Interviewer: A glycine sits mid-helix among acidic and aromatic neighbours at this site on a bacterial DUF2695 domain-containing protein. What does a nanobody need to fit there?

The target sequence, possibly a single domain, is: MLQEWKKQQKLDFEKSLPMSREYFEGLFDYLDIKLEKGCSHNQKLTIEYLQKYELEEERILSWLRDNGGYCDCEILMNVEEKFY

The starting nanobody is: EVQLVESGGGLVQAGGSLRLSCAASGFTFSGSSMTWYRQAPGKEREWVAAINRNGNTRYADSVKGRFTISRDNSKNTVYLQMNSLKPEDTAVYYCNVRAYPSDDDIEFYWGQGTQVTVSS

Co-folded model of the target and the binder:
Amino acid sequence: MLQEWKKQQKLDFEKSLPMSREYFEGLFDYLDIKLEKGCSHNQKLTIEYLQKYELEEERILSWLRDNGGYCDCEILMNVEEKFY
Amino acid sequence: EVQLVESGGGLVQAGGSLRLSCAASGFTFSGSSMTWYRQAPGKEREWVAAINRNGNTRYADSVKGRFTISRDNSKNTVYLQMNSLKPEDTAVYYCNVRAYPSDDDIEFYWGQGTQVTVSS
């Protein structure tokens, strides 16, 4: 019962994603690489990533903010953890 | 040309072990990240284990304590050691690699998959 509930919660999270998990995993790696050079405390790097791969911006950026990612740094700190 | 080849799958009885390999060619594996996914018939593909650029590992709750992901950069290979296998682990297992030919580029690669079948 508890294990099935946790499995269902993880499945529901996956279905809520505004882009595929692979693109999120790529985003986290991109930010990890780019933020070695400093953070501007905005979503600029994330926007560059979304534009490069022609992904929808408005919905994905809003989803990121709703999940604690108001800037590129926070996406790594708060949002990435939800994927694991 | 980039190529990913999974191997090590097969038929095994419940409680048994298998070791999967994902061998990469055509790019430098160091500095890339990798996720093992699996897909059972009639189900959505799900992530299983991941290893990032720095060697940090993550596991899905369903496999924690039973599976171990590791990497040997000298052999351009990522491994998935699967212990205490259960019938619900039956799936095609895929490796997905994110390679970084430059700071601005990510290339996404998938292998063709290897079948794991766990009988009760």

Designer: That glycine, Gly26, leaves an opening between the target's Glu22, Glu25 and Asp29 and its Tyr23, Tyr30 and Tyr53. Numbering is sequential along each chain, without an antibody scheme. All structures and binding effects here are computed, and only experiments could confirm them. Each trial is compared with the parent, the best design so far.

Interviewer: Start with Ser33Tyr/Asp103Met. In the binder, CDR1's Ser33 hydrogen-bonds to target Asp29, and CDR3's Asp103 rests against target Ile33.

Designer: The design ranks far worse, with no reliable pose. Tyrosine may be too large for serine's place, though either swap could be responsible.

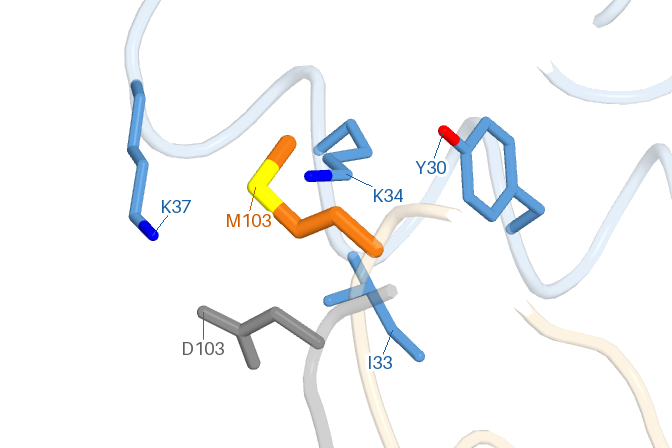
Asp103Met overlaid on the parent's pose near Ile33 and Lys34, with the old side chain gray, the new orange and target residues blue. The close-ups each come from a single predicted structure, whose polar contacts are dashed; a bond that most other predictions lack is treated as absent in the text.

Interviewer: What about Tyr59Leu/Tyr100Gly? Tyr59 in CDR2 has no steady contact, while Tyr100 in CDR3 hydrogen-bonds to target Asp29 and touches Ile33.

Designer: Predicted binding is much weaker, and the model cannot place the binder confidently. Glycine offers Ile33 no side chain and may loosen the loop.

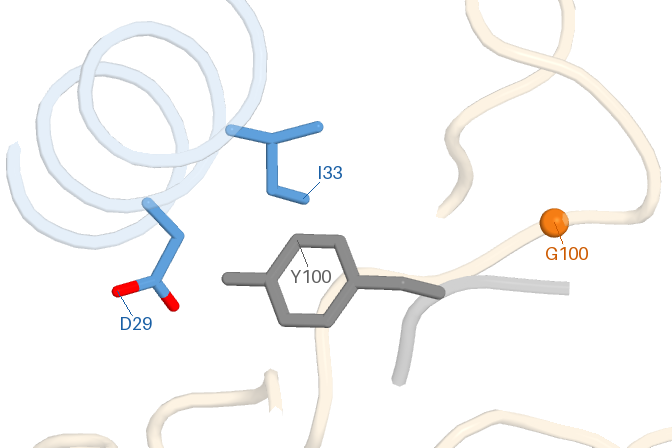
Tyr100Gly beside target Asp29 and Ile33.

Interviewer: And Ala50Val/Asp105Tyr? CDR2's Ala50 grazes target Tyr84, and CDR3's Asp105 forms a salt bridge with target Lys52.

Designer: The modelled interface improves, making this the parent. Val50 packs against Tyr84, while Tyr105 gives up the bridge and only brushes target Tyr53. Binder Asn96 gains a hydrogen bond to target Glu22, and binder Ile106 loses target Tyr49. Valine's extra hydrophobic bulk plausibly helps, but neither swap is isolated.

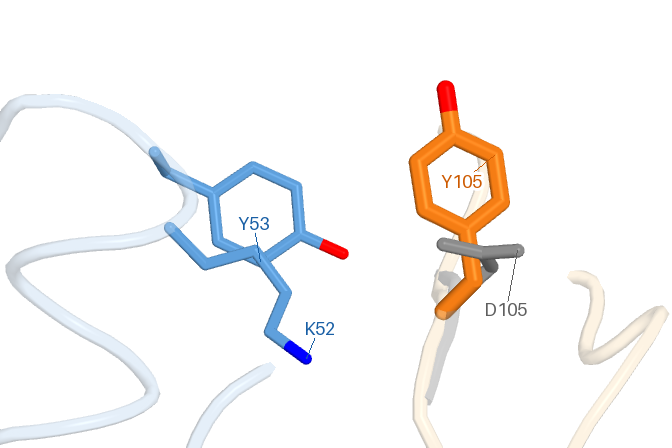
Asp105Tyr beside target Lys52 and Tyr53.

Interviewer: Take Asp104Asn/Phe108Asn, both in CDR3. Asp104 pairs with target Lys34, and Phe108 covers target Glu22, Tyr23, Gly26 and Tyr53.

Designer: Predicted affinity decreases sharply, and no dependable pose emerges. Losing both a charge and the ring over the glycine probably costs too much.

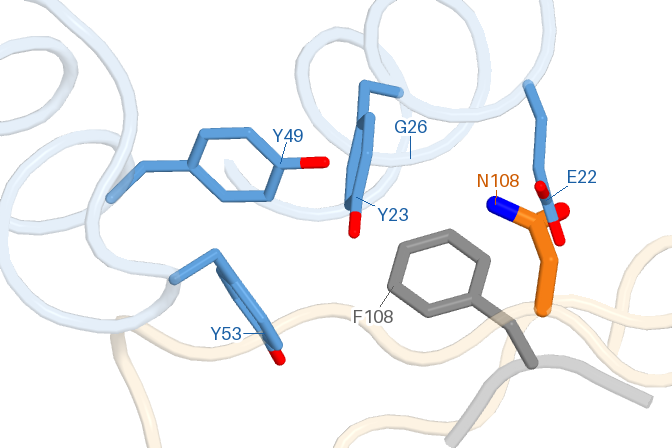
Phe108Asn overlaid on the parent's pose near target Tyr23, Gly26 and Tyr53.

Interviewer: How does Arg53Lys/Phe108Leu fare? CDR2's Arg53 bridges to target Asp32 and Glu36 and touches Ile33, and Phe108 covers Gly26.

Designer: It ranks far worse, with its placement uncertain. Charge and hydrophobicity survive, so shape may matter: lysine lacks arginine's forked tip, and leucine lacks a flat face.

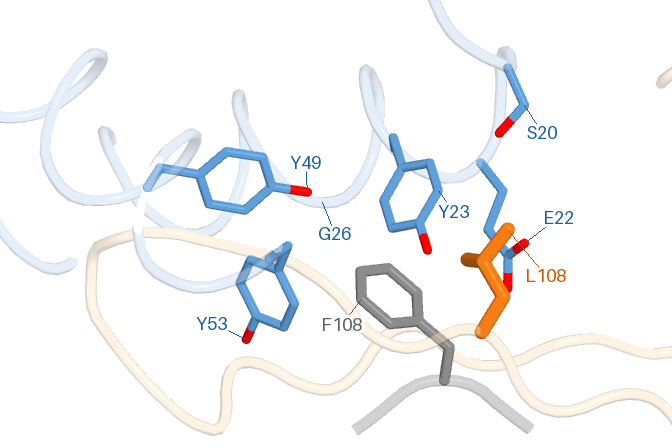
Phe108Leu overlaid on the parent's pose near target Tyr23, Gly26 and Tyr53.

Interviewer: Tyr100Ile/Phe108Ile replaces the rings against target Asp29 and Ile33, and over Gly26. What happens?

Designer: The modelled interface deteriorates badly, leaving no trustworthy pose. Losing Phe108 is the suspect shared with the previous two trials.

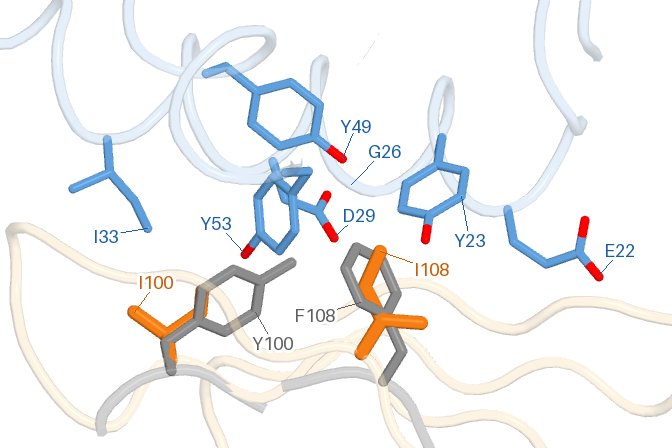
Tyr100Ile/Phe108Ile near target Gly26, Asp29, Ile33 and Tyr53.

Interviewer: Consider Arg58Leu/Asp103Glu. CDR2's Arg58 bridges to target Glu81 and lies against Tyr84, while Asp103 touches target Ile33.

Designer: The pair is predicted to destabilize the complex greatly, and the pose is unresolved. Leucine may cover Tyr84 poorly, or the longer glutamate may disturb CDR3.

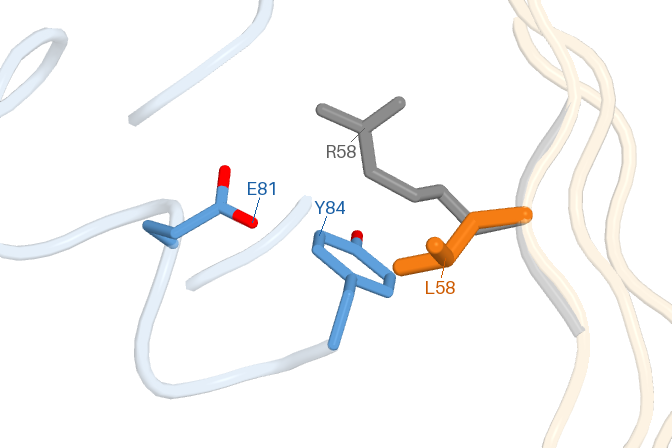
Arg58Leu overlaid on the parent's pose near target Glu81 and Tyr84.

Interviewer: What of Arg58Gly/Tyr100Arg? The old residues meet target Glu81 and Tyr84, and Asp29 and Ile33, respectively.

Designer: Predicted binding is far weaker. Arg100 hydrogen-bonds to Asp29's backbone and touches Ile33, but Gly58 hardly reaches Tyr84. In the binder's framework, Trp47 also loses Tyr84, and Tyr37 trades target Arg21 and Glu25 for Glu22. Stripping the side chain at 58 may unseat that flank.

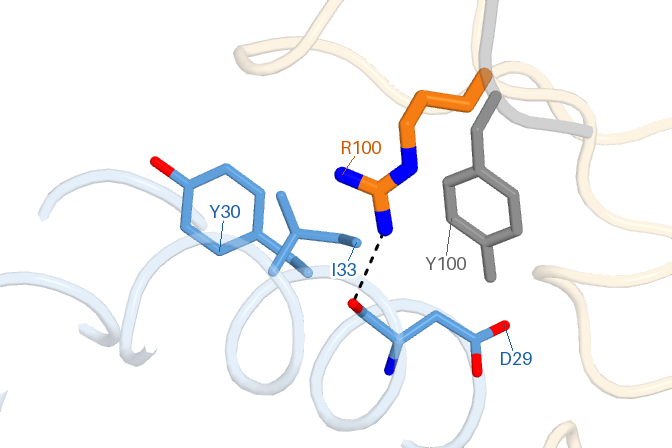
Tyr100Arg beside target Asp29, Tyr30 and Ile33.

Interviewer: And Arg58Phe/Tyr100Thr, starting from those same contacts?

Designer: Predicted affinity increases, and this becomes the parent. Phe58 packs against Tyr84, and Thr100 keeps Ile33. The design does without 58's salt bridge, 100's hydrogen bond and binder Arg53's bridge to target Glu36. Ring-to-ring packing may compensate, although the swaps share the credit.

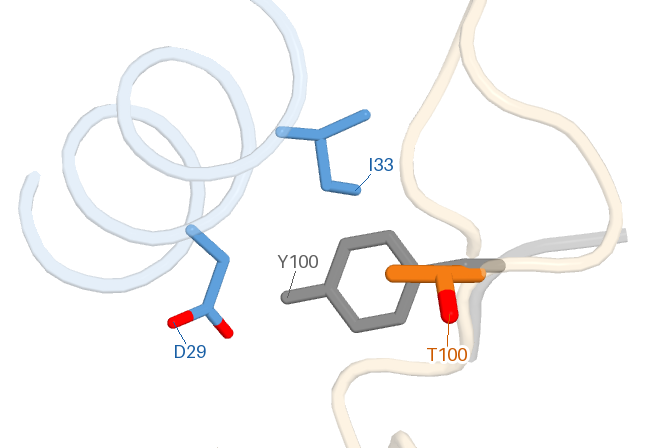
Tyr100Thr beside target Asp29 and Ile33.

Interviewer: Now Arg98Ile/Thr100Asn. CDR3's Arg98 bridges to target Glu25 and Asp29, and Thr100 touches target Ile33.

Designer: This ranks much worse. The pose shifts, Ile98 settles on target Gly26, and Asn100 scarcely meets Ile33. Binder Tyr37 and Trp47 lose contacts too, suggesting that arginine's charge helps align the whole binder.

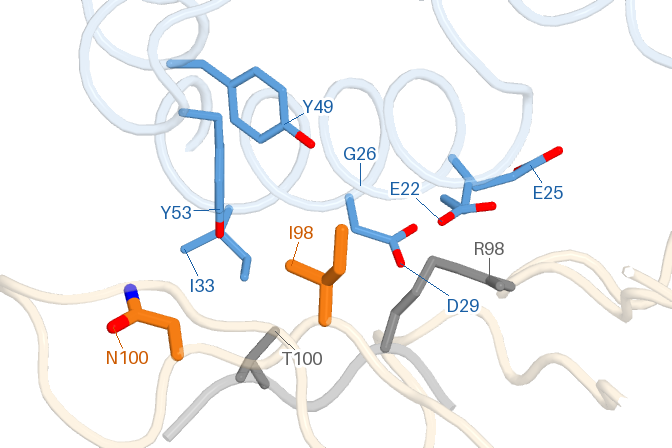
Arg98Ile/Thr100Asn near target Glu25, Gly26, Asp29 and Ile33.

Interviewer: How about Phe58Arg/Asp103Met? Phe58 lies on target Tyr84, and Asp103 now has a backbone hydrogen bond with target Lys34.

Designer: The modelled interface deteriorates severely, with no clear pose. Earlier parents accommodate Arg58, so suspicion leans toward methionine, which may reshape the loop.

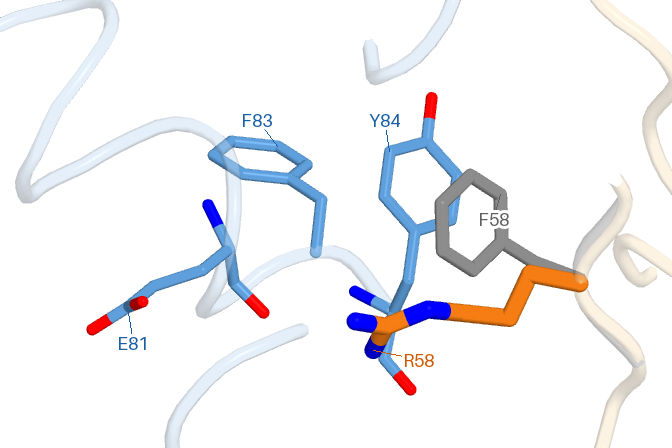
Phe58Arg overlaid on the parent's pose near target Glu81, Phe83 and Tyr84.

Interviewer: And Ser33Pro/Asp103Ser, where the old residues hydrogen-bond with target Asp29 and Lys34?

Designer: Predicted affinity decreases steeply. Pro33 touches Asp29 but cannot donate a hydrogen bond, and Ser103 has no steady contact. Target Glu22 gains a bridge to binder Arg45 but loses hydrogen bonds from Asn96 and Trp110. The polar losses probably outweigh that gain.

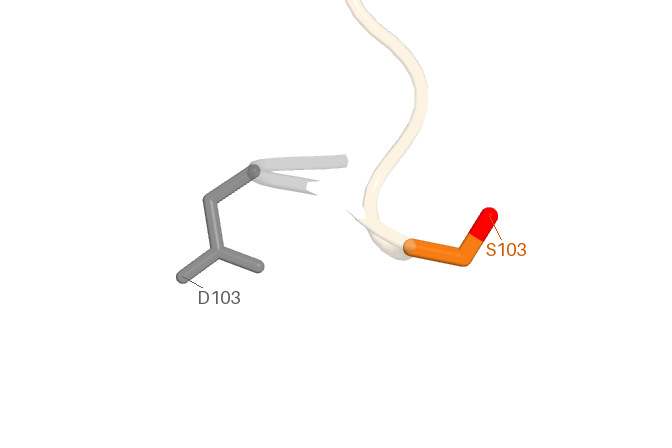
Asp103Ser with the parent overlaid on the new pose, and no target residue near enough to draw.

Interviewer: Take Asp104Phe/Phe108Leu. Asp104 bridges to target Lys34 and has a backbone hydrogen bond with Lys52, while Phe108 covers Gly26.

Designer: Predicted binding is much weaker, without a convincing pose. A ring among lysines seems unlikely to replace either the salt bridge or the ring over the glycine.

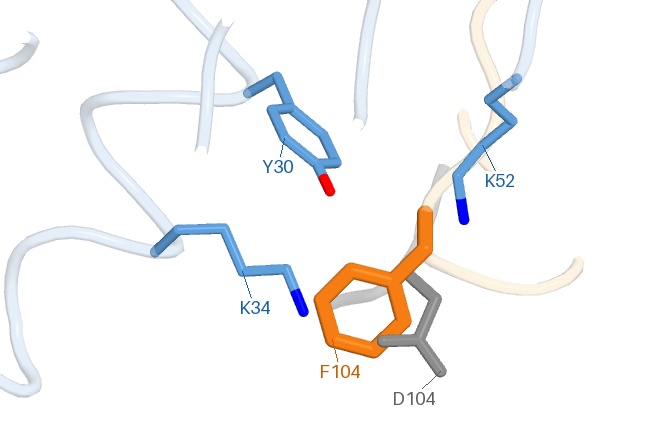
Asp104Phe overlaid on the parent's pose near target Tyr30, Lys34 and Lys52.

Interviewer: What does Thr35Arg/Ile106Val do? CDR1's Thr35 hydrogen-bonds to target Glu25, and CDR3's Ile106 rests on target Gly26, Asp29 and Tyr30.

Designer: It is predicted to destabilize the complex markedly, and placement is unreliable. Arginine may be too long despite its complementary charge, and valine may leave a gap.

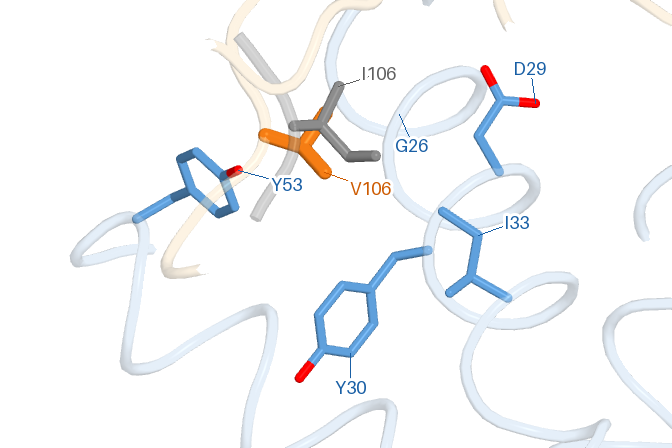
Ile106Val overlaid on the parent's pose near target Gly26, Asp29 and Tyr30.

Interviewer: And Ser33Thr/Val50Leu? Ser33 hydrogen-bonds to target Asp29, and Val50 meets target Tyr84.

Designer: The design ranks far worse and adopts a different pose, with Thr33 against target Asp32 and Leu50 against Asp29 and Ile33. Each swap adds just one carbon, so space here may be tight.

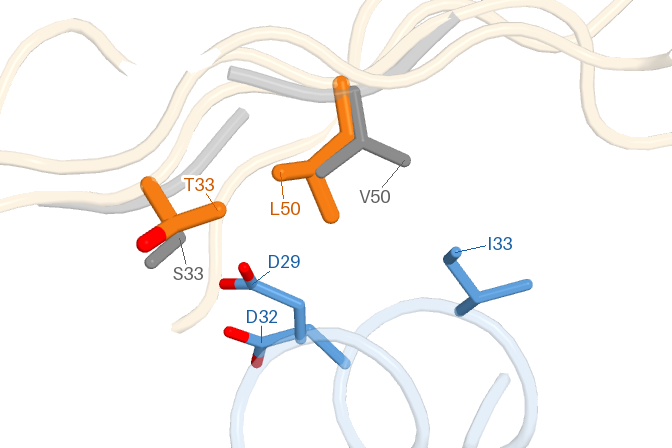
Ser33Thr/Val50Leu near target Asp29, Asp32 and Ile33, with the parent overlaid on the new pose.

Interviewer: Consider Arg98Val/Phe108Leu, replacing the bridges to target Glu25 and Asp29 and the ring over Gly26.

Designer: The modelled interface deteriorates greatly. The pose shifts, putting Val98 on target Glu22, Gly26 and Tyr53, while Leu108 keeps only Glu22. As with Ile98, a hydrophobic side chain seems to drift off the acids toward the glycine.

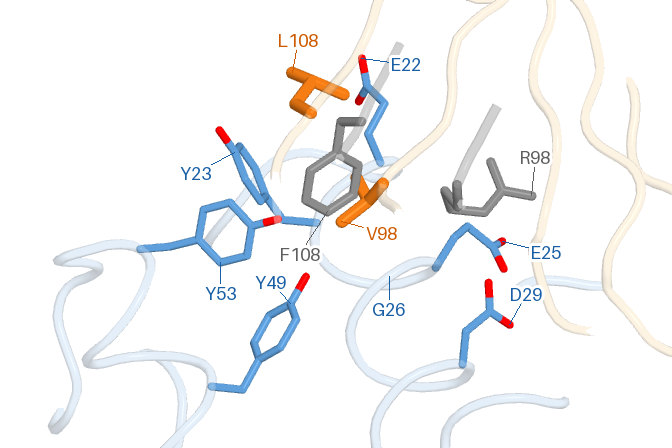
Arg98Val/Phe108Leu near target Glu22, Glu25, Gly26 and Tyr53.

Interviewer: What about Phe58Gln/Arg98Asp? Phe58 touches target Tyr84, and Arg98 pairs with target Glu25 and Asp29.

Designer: Predicted affinity decreases drastically, and no firm pose appears. Aspartate would likely repel both acids, while glutamine gives up the aromatic contact.

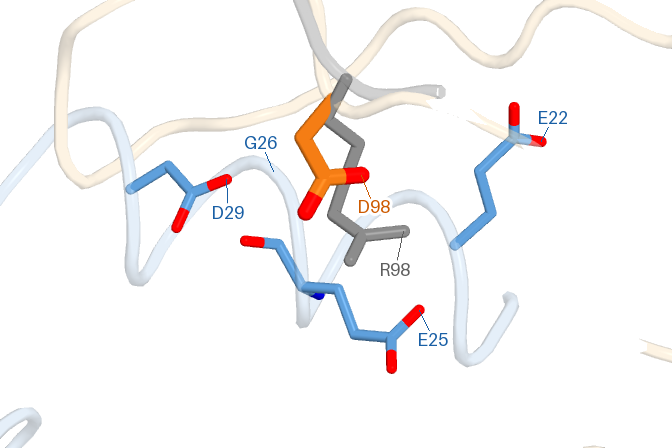
Arg98Asp overlaid on the parent's pose near target Glu25 and Asp29.

Interviewer: And Asp103Glu/Ile106Arg? Asp103 has its backbone bond with target Lys34, and Ile106 sits against target Gly26, Asp29 and Tyr30.

Designer: It ranks much worse, with the pose in doubt. Arginine probably pushes a bulky charge into a snug, largely nonpolar space, and glutamate may contribute.

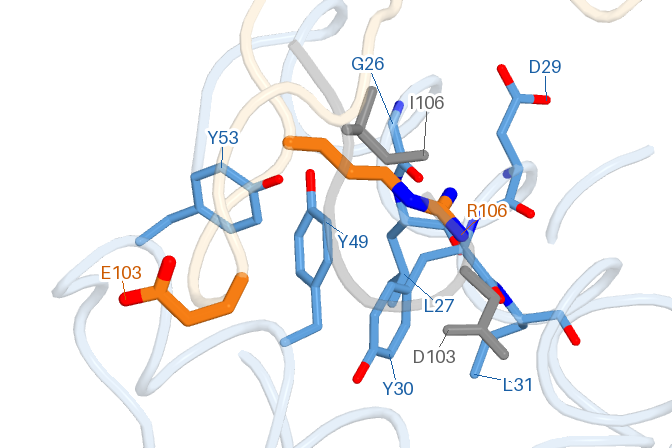
Asp103Glu/Ile106Arg overlaid on the parent's pose near target Gly26, Asp29 and Tyr30.

Interviewer: Which design comes out best overall?

Designer: Ala50Val/Arg58Phe/Tyr100Thr/Asp105Tyr ranks far better than the start, with moderate confidence in its predicted interface.

Its sequence is: EVQLVESGGGLVQAGGSLRLSCAASGFTFSGSSMTWYRQAPGKEREWVAVINRNGNTFYADSVKGRFTISRDNSKNTVYLQMNSLKPEDTAVYYCNVRATPSDDYIEFYWGQGTQVTVSS

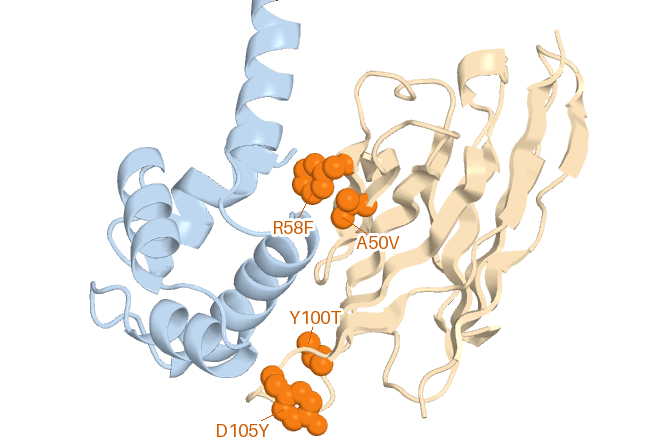
The whole final complex, with the target pale blue, the binder pale orange and the changed side chains as orange spheres.

Interviewer: So what does this target want from a binder?

Designer: The swaps all come in pairs, so individual preferences are inferences. The predictions favor a flat aromatic at binder 108 and isoleucine at 106 around target Gly26. They favor Arg98 against Glu25 and Asp29, flanked by small hydroxyl-bearing Ser33 and Thr35, with Arg53 at Asp32. Target Tyr84 suits Val50 and Phe58 alongside framework Trp47, and Ile33 suits Thr100. Aspartates at 103 and 104 suit Lys34, whereas the charge at 105 appears dispensable. The predictions argue against losing the ring at 108, neutralizing or reversing 98, replacing either aspartate, and crowding 33, 35 or 106.